The binder covers a patch of beta sheet and adjoining loops on VNG_1115H, a probable S-adenosyl-L-methionine-binding protein from Halobacterium salinarum. This surface mixes nonpolar side chains with charged ones.

Target sequence: MYATPIGYADTRFETAADAPRQGVETPYAANVQVYESFRGGLVGLEPDDRVVVVWWADDADRDVLAVRDGDRGVFTTRSPARPNPVCITPCELLAVDAADGTLAIRGVDMAHGSPVLDLKPALD

Starting design, a 71-residue helical minibinder: PSAAGLLSELLFEMRETAREKGNPVDILRAYVRATKRVAASGFSKAEKNRMYDGVLDQLVADLEAYKRANQ

The predicted pose of the binder on its target:
């Protein structure tokens, strides 16, 4: 199994340490840049809805299975420090340029350059 | 050139694009160009954050003006 990124996040956070813990704390703006071969998947995507950005935390510690000194397993958390640092961030979708593959979003919590694996409509 | 001067230039270009083109895709493209110029600038993180917030506010304003004009 191998996931091919569909694009990347263009954010103001140079490193993961610069990013907020949760995107809802301060609704920072960013763009998602979708690579040309995947832009057909943007057809019908409309502003005014929320979009879930599925992304990979490149800098995460992948050797973590327990938190709180062993009191809880990592799968009871949303920490990016986990065997596969797949992260999900619901964002506001402000505008879409499907031809250029650009989404303007708000509410991000990932470092600039973070690979985007998938985009999903929010169910809320 | 100062950070305030760069921001003023970016906002002017965004507003001119919105006035001249008036559609959401061109408005978004102007915003994206502005964010890349902020990223490439050399200003401090605090200065860049203010500029990012300023160009975002302009994007939102331009999109709202478009919606009102085309209801």
């Amino acid at each position: 199994m191998y996931a091919t990124p569909i694009g990347y996040a263009d954010t103001r956070f140079e490193t993961a340490a610069d990013a907020p813990r949760q995107g809802v704390e301060t609704p920072y703006a960013a763009n998602v840049q979708v690579y040309e071969s995947f832009r057909g998947g943007l057809v019908g995507l409309e502003p005014d809805d929320r979009v879930v950005v599925v992304w990979w935390a490149d800098d995460a510690d992948r050797d973590v299975l327990a938190v709180r000194d062993g009191d809880r397993g990592v799968f009871t958390t949303r920490s990016p420090a986990r065997p596969n640092p797949v992260c999900i961030t619901p964002c506001e979708l402000l505008a879409v340029d499907a031809a250029d593959g650009t989404l303007a979003i708000r509410g991000v919590d990932m470092a600039h350059g973070s690979p985007v694996l998938d985009l999903k409509p929010a169910l809320d | 050139p100062s950070a305030a001067g760069l921001l003023s230039e970016l906002l002017f270009e965004m507003r001119e694009t919105a006035r001249e083109k008036g559609n959401p895709v061109d408005i978004l493209r102007a915003y994206v160009r502005a964010t890349k110029r902020v990223a490439a600038s050399g200003f401090s993180k605090a200065e860049k954050n203010r500029m990012y917030d300023g160009v975002l506010d302009q994007l939102v304003a331009d999109l709202e003006a478009y919606k009102r004009a085309n209801q």

All structures and outcomes here are computed, and none has been tested in the lab.

The binder's second helix lays V25 and L28 against the target strand running from A95 to D97, while its third helix faces target R12 and A29. Each candidate makes replacements in the best design so far, called the reference, and is compared with it.

What does L28→Y do on the binder's second helix?

Prediction: It is predicted to impair binding severely. Leucine rests on target A95, V96 and D97, and tyrosine may be too bulky there. This candidate cannot be placed reliably on the target, so its contacts offer no explanation.

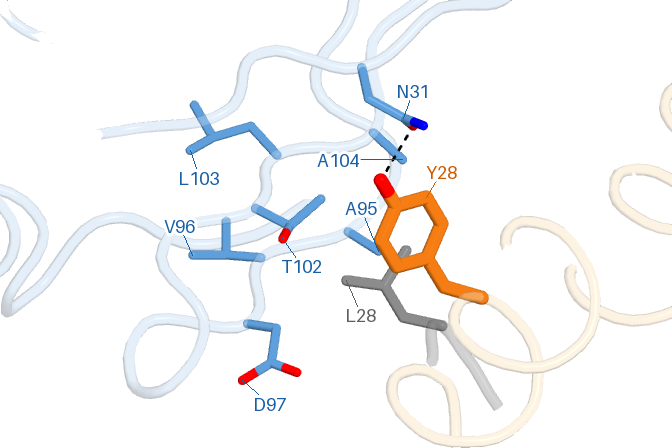
L28→Y near target A95, V96 and D97, with the old side chain gray, the new one orange and target residues blue. Each close-up shows one of several predicted models, with close polar atoms joined by dashes; only those that persist from model to model count as bonds in the text.

How does N49→D fare on the third helix?

Prediction: Predicted affinity is slightly higher, and this becomes the reference. A hydrogen bond to target R12 turns into a salt bridge. Aspartate is nearly the same shape as asparagine, so the benefit probably comes from its negative charge.

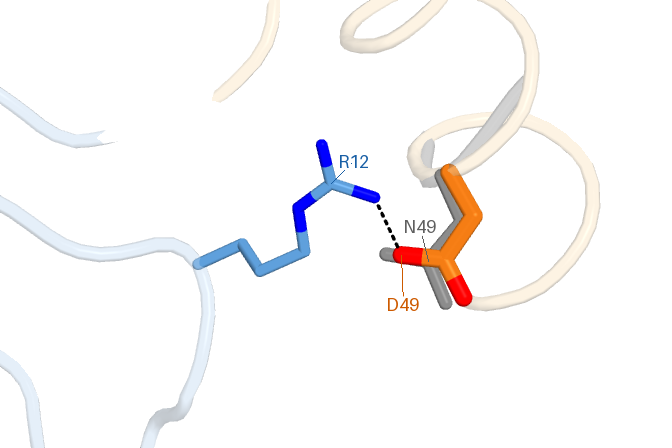
N49→D beside target R12.

What about L56→D, farther along that helix?

Prediction: Predicted affinity is about the same, so the reference keeps leucine. Aspartate preserves the contact with target A29, hydrogen-bonds to its backbone and forms a salt bridge with target R12. The cost of stripping water from a charged group may offset these gains.

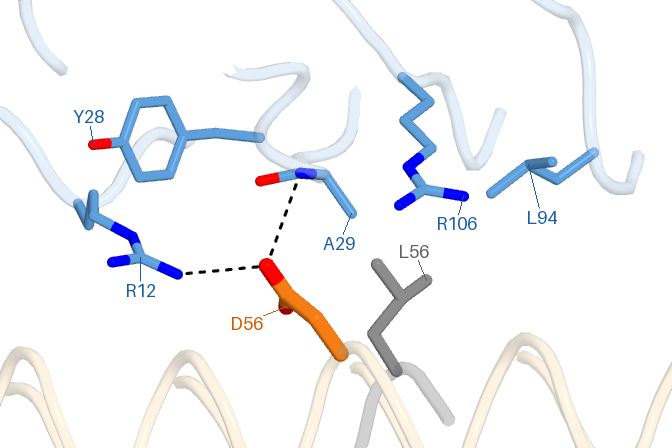
L56→D near target R12 and A29.

What happens with T35→R on the second helix and L59→F on the third?

Prediction: The pair is predicted to improve binding, and both enter the reference. Threonine's hydrogen bond to target N31 gives way to arginine's salt bridge and backbone hydrogen bond with target D10. Phenylalanine settles against target L94 and A104, which leucine only grazes. Either replacement could supply the benefit.

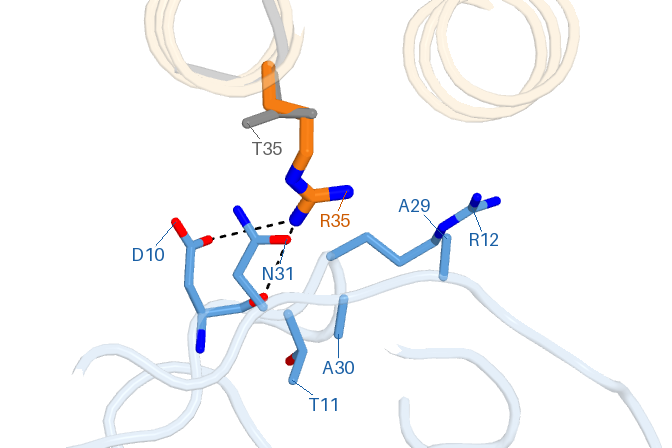
T35→R near target D10, R12 and N31.

How do D49→W, L56→I and F59→M work together on the third helix?

Prediction: They are predicted to diminish binding. Tryptophan spreads over target R12, F13, E14 and H112 but gives up the salt bridge to R12. Isoleucine adds contact with target A30, methionine loses target L94, and the binder shifts position. The new packing apparently fails to repay the losses.

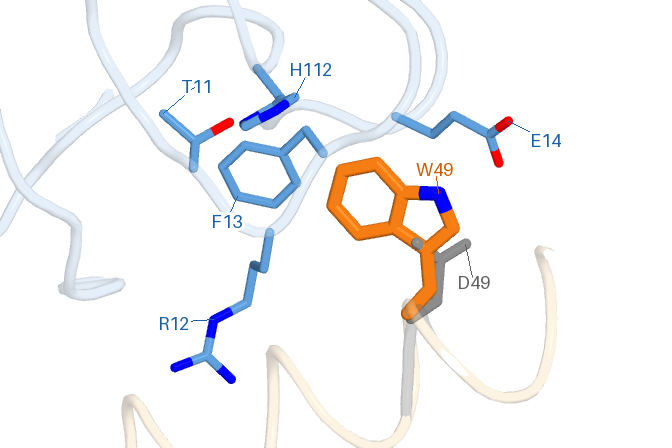
D49→W near target R12, F13, E14 and H112, with the old binder overlaid on the new pose.

What comes of R35→Y with D53→E?

Prediction: Predicted affinity is lower. Tyrosine hydrogen-bonds to the target backbone at D10 and R12 but cannot replace arginine's salt bridge to D10. On the third helix, glutamate loses aspartate's bridge to target R12 despite having the same charge, which suggests that length matters too.

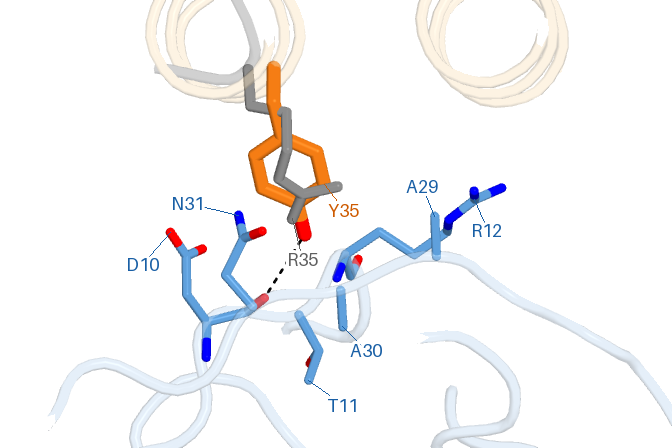
R35→Y near target D10, R12 and A30.

What if the third helix takes D49→Q and Y52→Q?

Prediction: This is predicted to diminish binding greatly. In the reference, binder D49 pairs with the charge of target R12 while binder Y52 lies against that same arginine. Glutamine has neither a charge nor a ring, a plausible cause, though the modelled placement is too uncertain to confirm it.

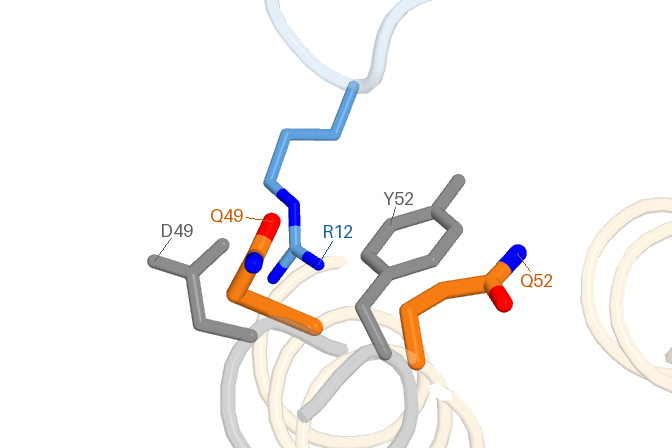
D49→Q and Y52→Q around target R12.

What is the effect of N23→S, in a binder loop?

Prediction: Predicted affinity is essentially unchanged, and the reference stands. Neither side chain makes lasting contact with the target. Some contacts slip elsewhere, including that of binder V25 with target D97, at no evident cost.

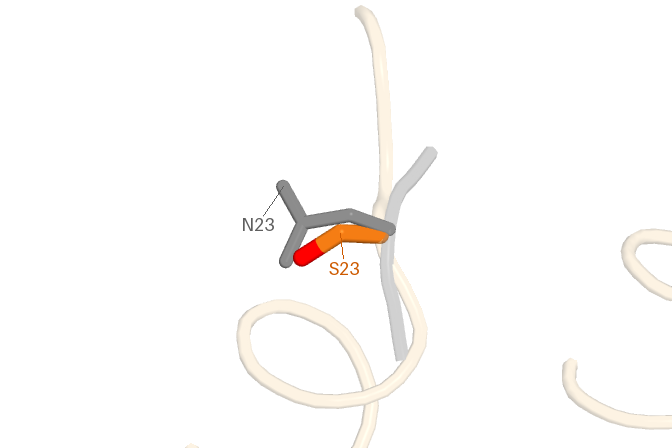
N23→S, with no target residue close enough to draw.

How does the second helix respond to V25→Y and L28→M?

Prediction: Predicted affinity is far lower. Tyrosine touches target D97 as valine does. Methionine leaves D97 and reaches target L103 and A104, while keeping A95, V96 and T102. These modest differences do not explain so large a drop.

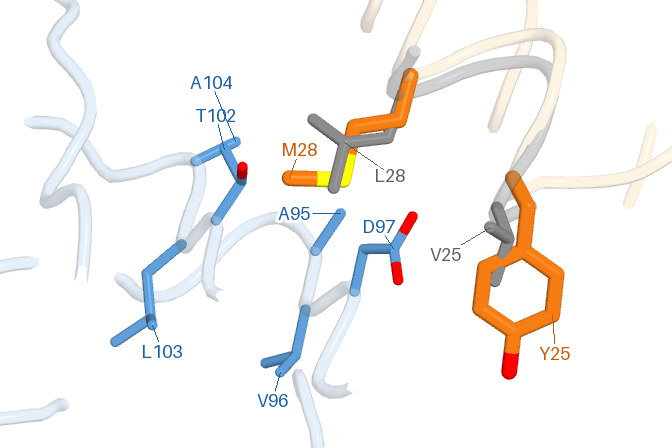
V25→Y and L28→M near target A95, D97 and T102.

What does R35→H do?

Prediction: It is predicted to impair binding. Histidine, shorter and usually neutral, hydrogen-bonds to target D10 without forming arginine's salt bridge. Binder K36 picks up a bridge to D10, but this seems insufficient to compensate.

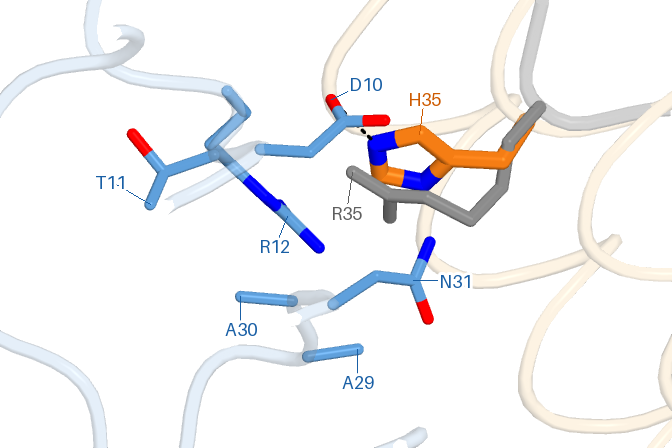
R35→H near target D10 and N31.

What follows from combining L28→Y, R35→Y and D49→Q?

Prediction: Together they are predicted to impair binding sharply, and no dependable placement emerges. They replace the leucine on the target strand and the charged partners of target D10 and R12. L28→Y is very damaging alone in the starting design, so it may account for much of this.

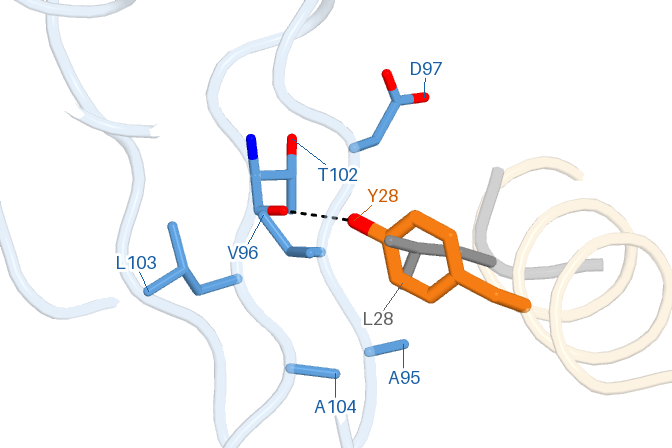
L28→Y near target A95, V96, D97 and T102.

How does V32→L fare on the second helix?

Prediction: Predicted affinity is much lower. Valine only brushes target N31 and T102, whereas leucine presses against them. Meanwhile binder L28 loses target T102, and binder R35 loses its hold on target D10. The extra bulk may prop the helix away from its other partners.

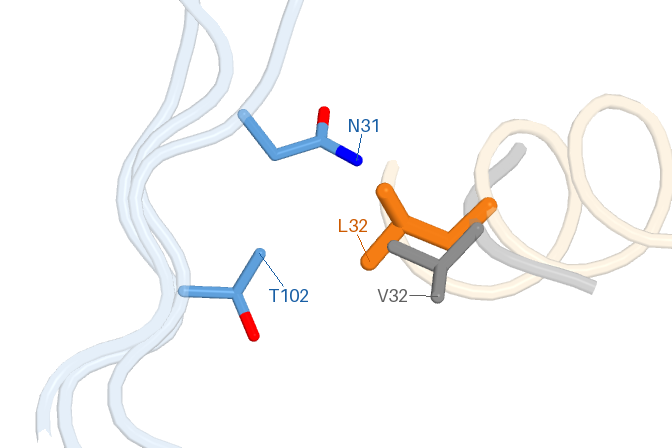
V32→L beside target N31 and T102.

And what of R35→V?

Prediction: This replacement is predicted to diminish binding. Short, nonpolar valine makes no consistent target contact, so the loss of arginine's bonds to target D10 is the likely cause.

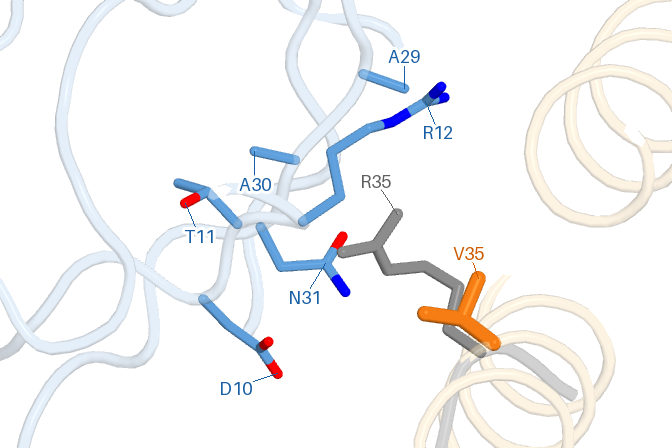
R35→V near target D10 and N31.

What happens with A4→P, K36→R and L56→D, one on each helix?

Prediction: The combination is predicted to boost binding and becomes the reference. Binder R36 forms a salt bridge to target D10, where the previous reference's lysine has no stable contact. Binder R35 lets go of D10 and sits near the like charge of target R12. Binder D56 bridges to R12 while staying against target A29, and binder K48 gains a bridge to target E14.

Neither alanine nor proline at binder position 4 engages the target. L56→D alone is neutral in an earlier reference, so no single replacement can claim the gain.

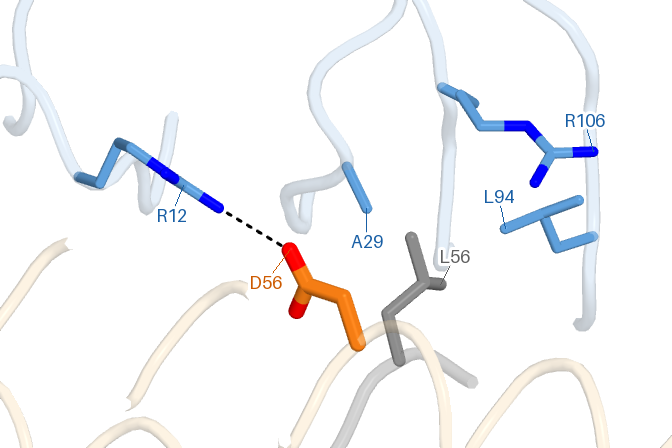
L56→D near target R12, A29 and R106.

Where do D49→N, Y52→W and D56→L lead?

Prediction: Predicted affinity is far lower. Binder positions 49 and 56 both lose their salt bridges to target R12, although tryptophan still lies against it and binder R35 regains target D10. Removing negative charge around R12 is a plausible cause, but the larger ring may contribute.

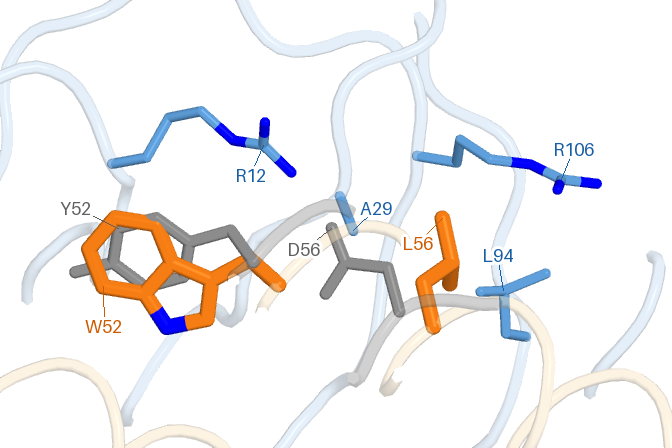
D56→L and Y52→W near target R12 and A29.

What do V25→K, L28→Q and D49→G do together?

Prediction: They are predicted to diminish binding steeply. Lysine touches target D97 without forming a salt bridge. Glutamine hydrogen-bonds to the target backbone at D97 and T102 but loses leucine's contact with target V96. Glycine gives up the bridge to target R12 and may also loosen the third helix.

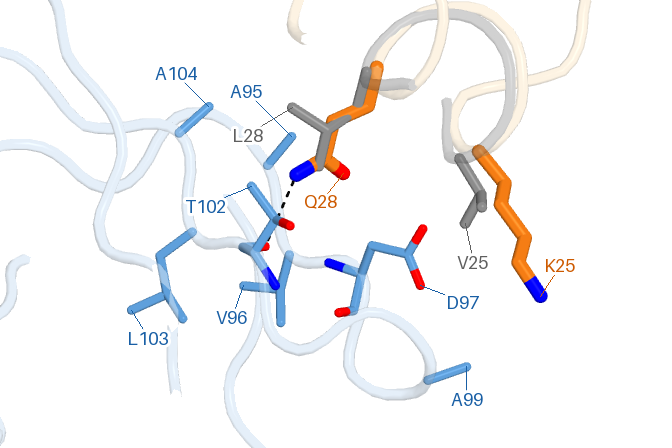
V25→K and L28→Q near target V96, D97 and T102.

The best design overall carries A4→P, T35→R, K36→R, N49→D, L56→D and L59→F. Its predicted affinity is far higher than the starting design's, and its interface is modelled with confidence.

Final sequence: PSAPGLLSELLFEMRETAREKGNPVDILRAYVRARRRVAASGFSKAEKDRMYDGVDDQFVADLEAYKRANQ

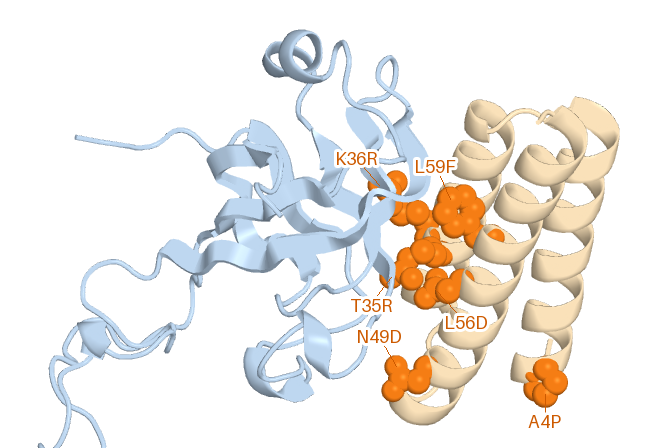
The final complex, with the target pale blue, the binder pale orange and side chains that differ from the start as orange spheres.

For this target, the predictions favor a binder that surrounds target R12 with aspartates at positions 49, 53 and 56, plus tyrosine at 52. Only D49 shows a benefit in isolation, and a slight one. The target's acids call for positive partners: binder R36 for D10, binder K48 for E14, and binder R29 for D97 and D100. At binder position 35, arginine is favored over histidine or valine, although those comparisons come before R36 takes over target D10.

Along the sheet, the predictions favor nonpolar side chains of well-matched size: binder V25 and L28 on the target's A95 to D97 strand, and binder F59 on target L94 and A104. They argue against tyrosine at binder position 28, against even the small step from valine to leucine at 32, and against combinations that strip negative charge from around target R12.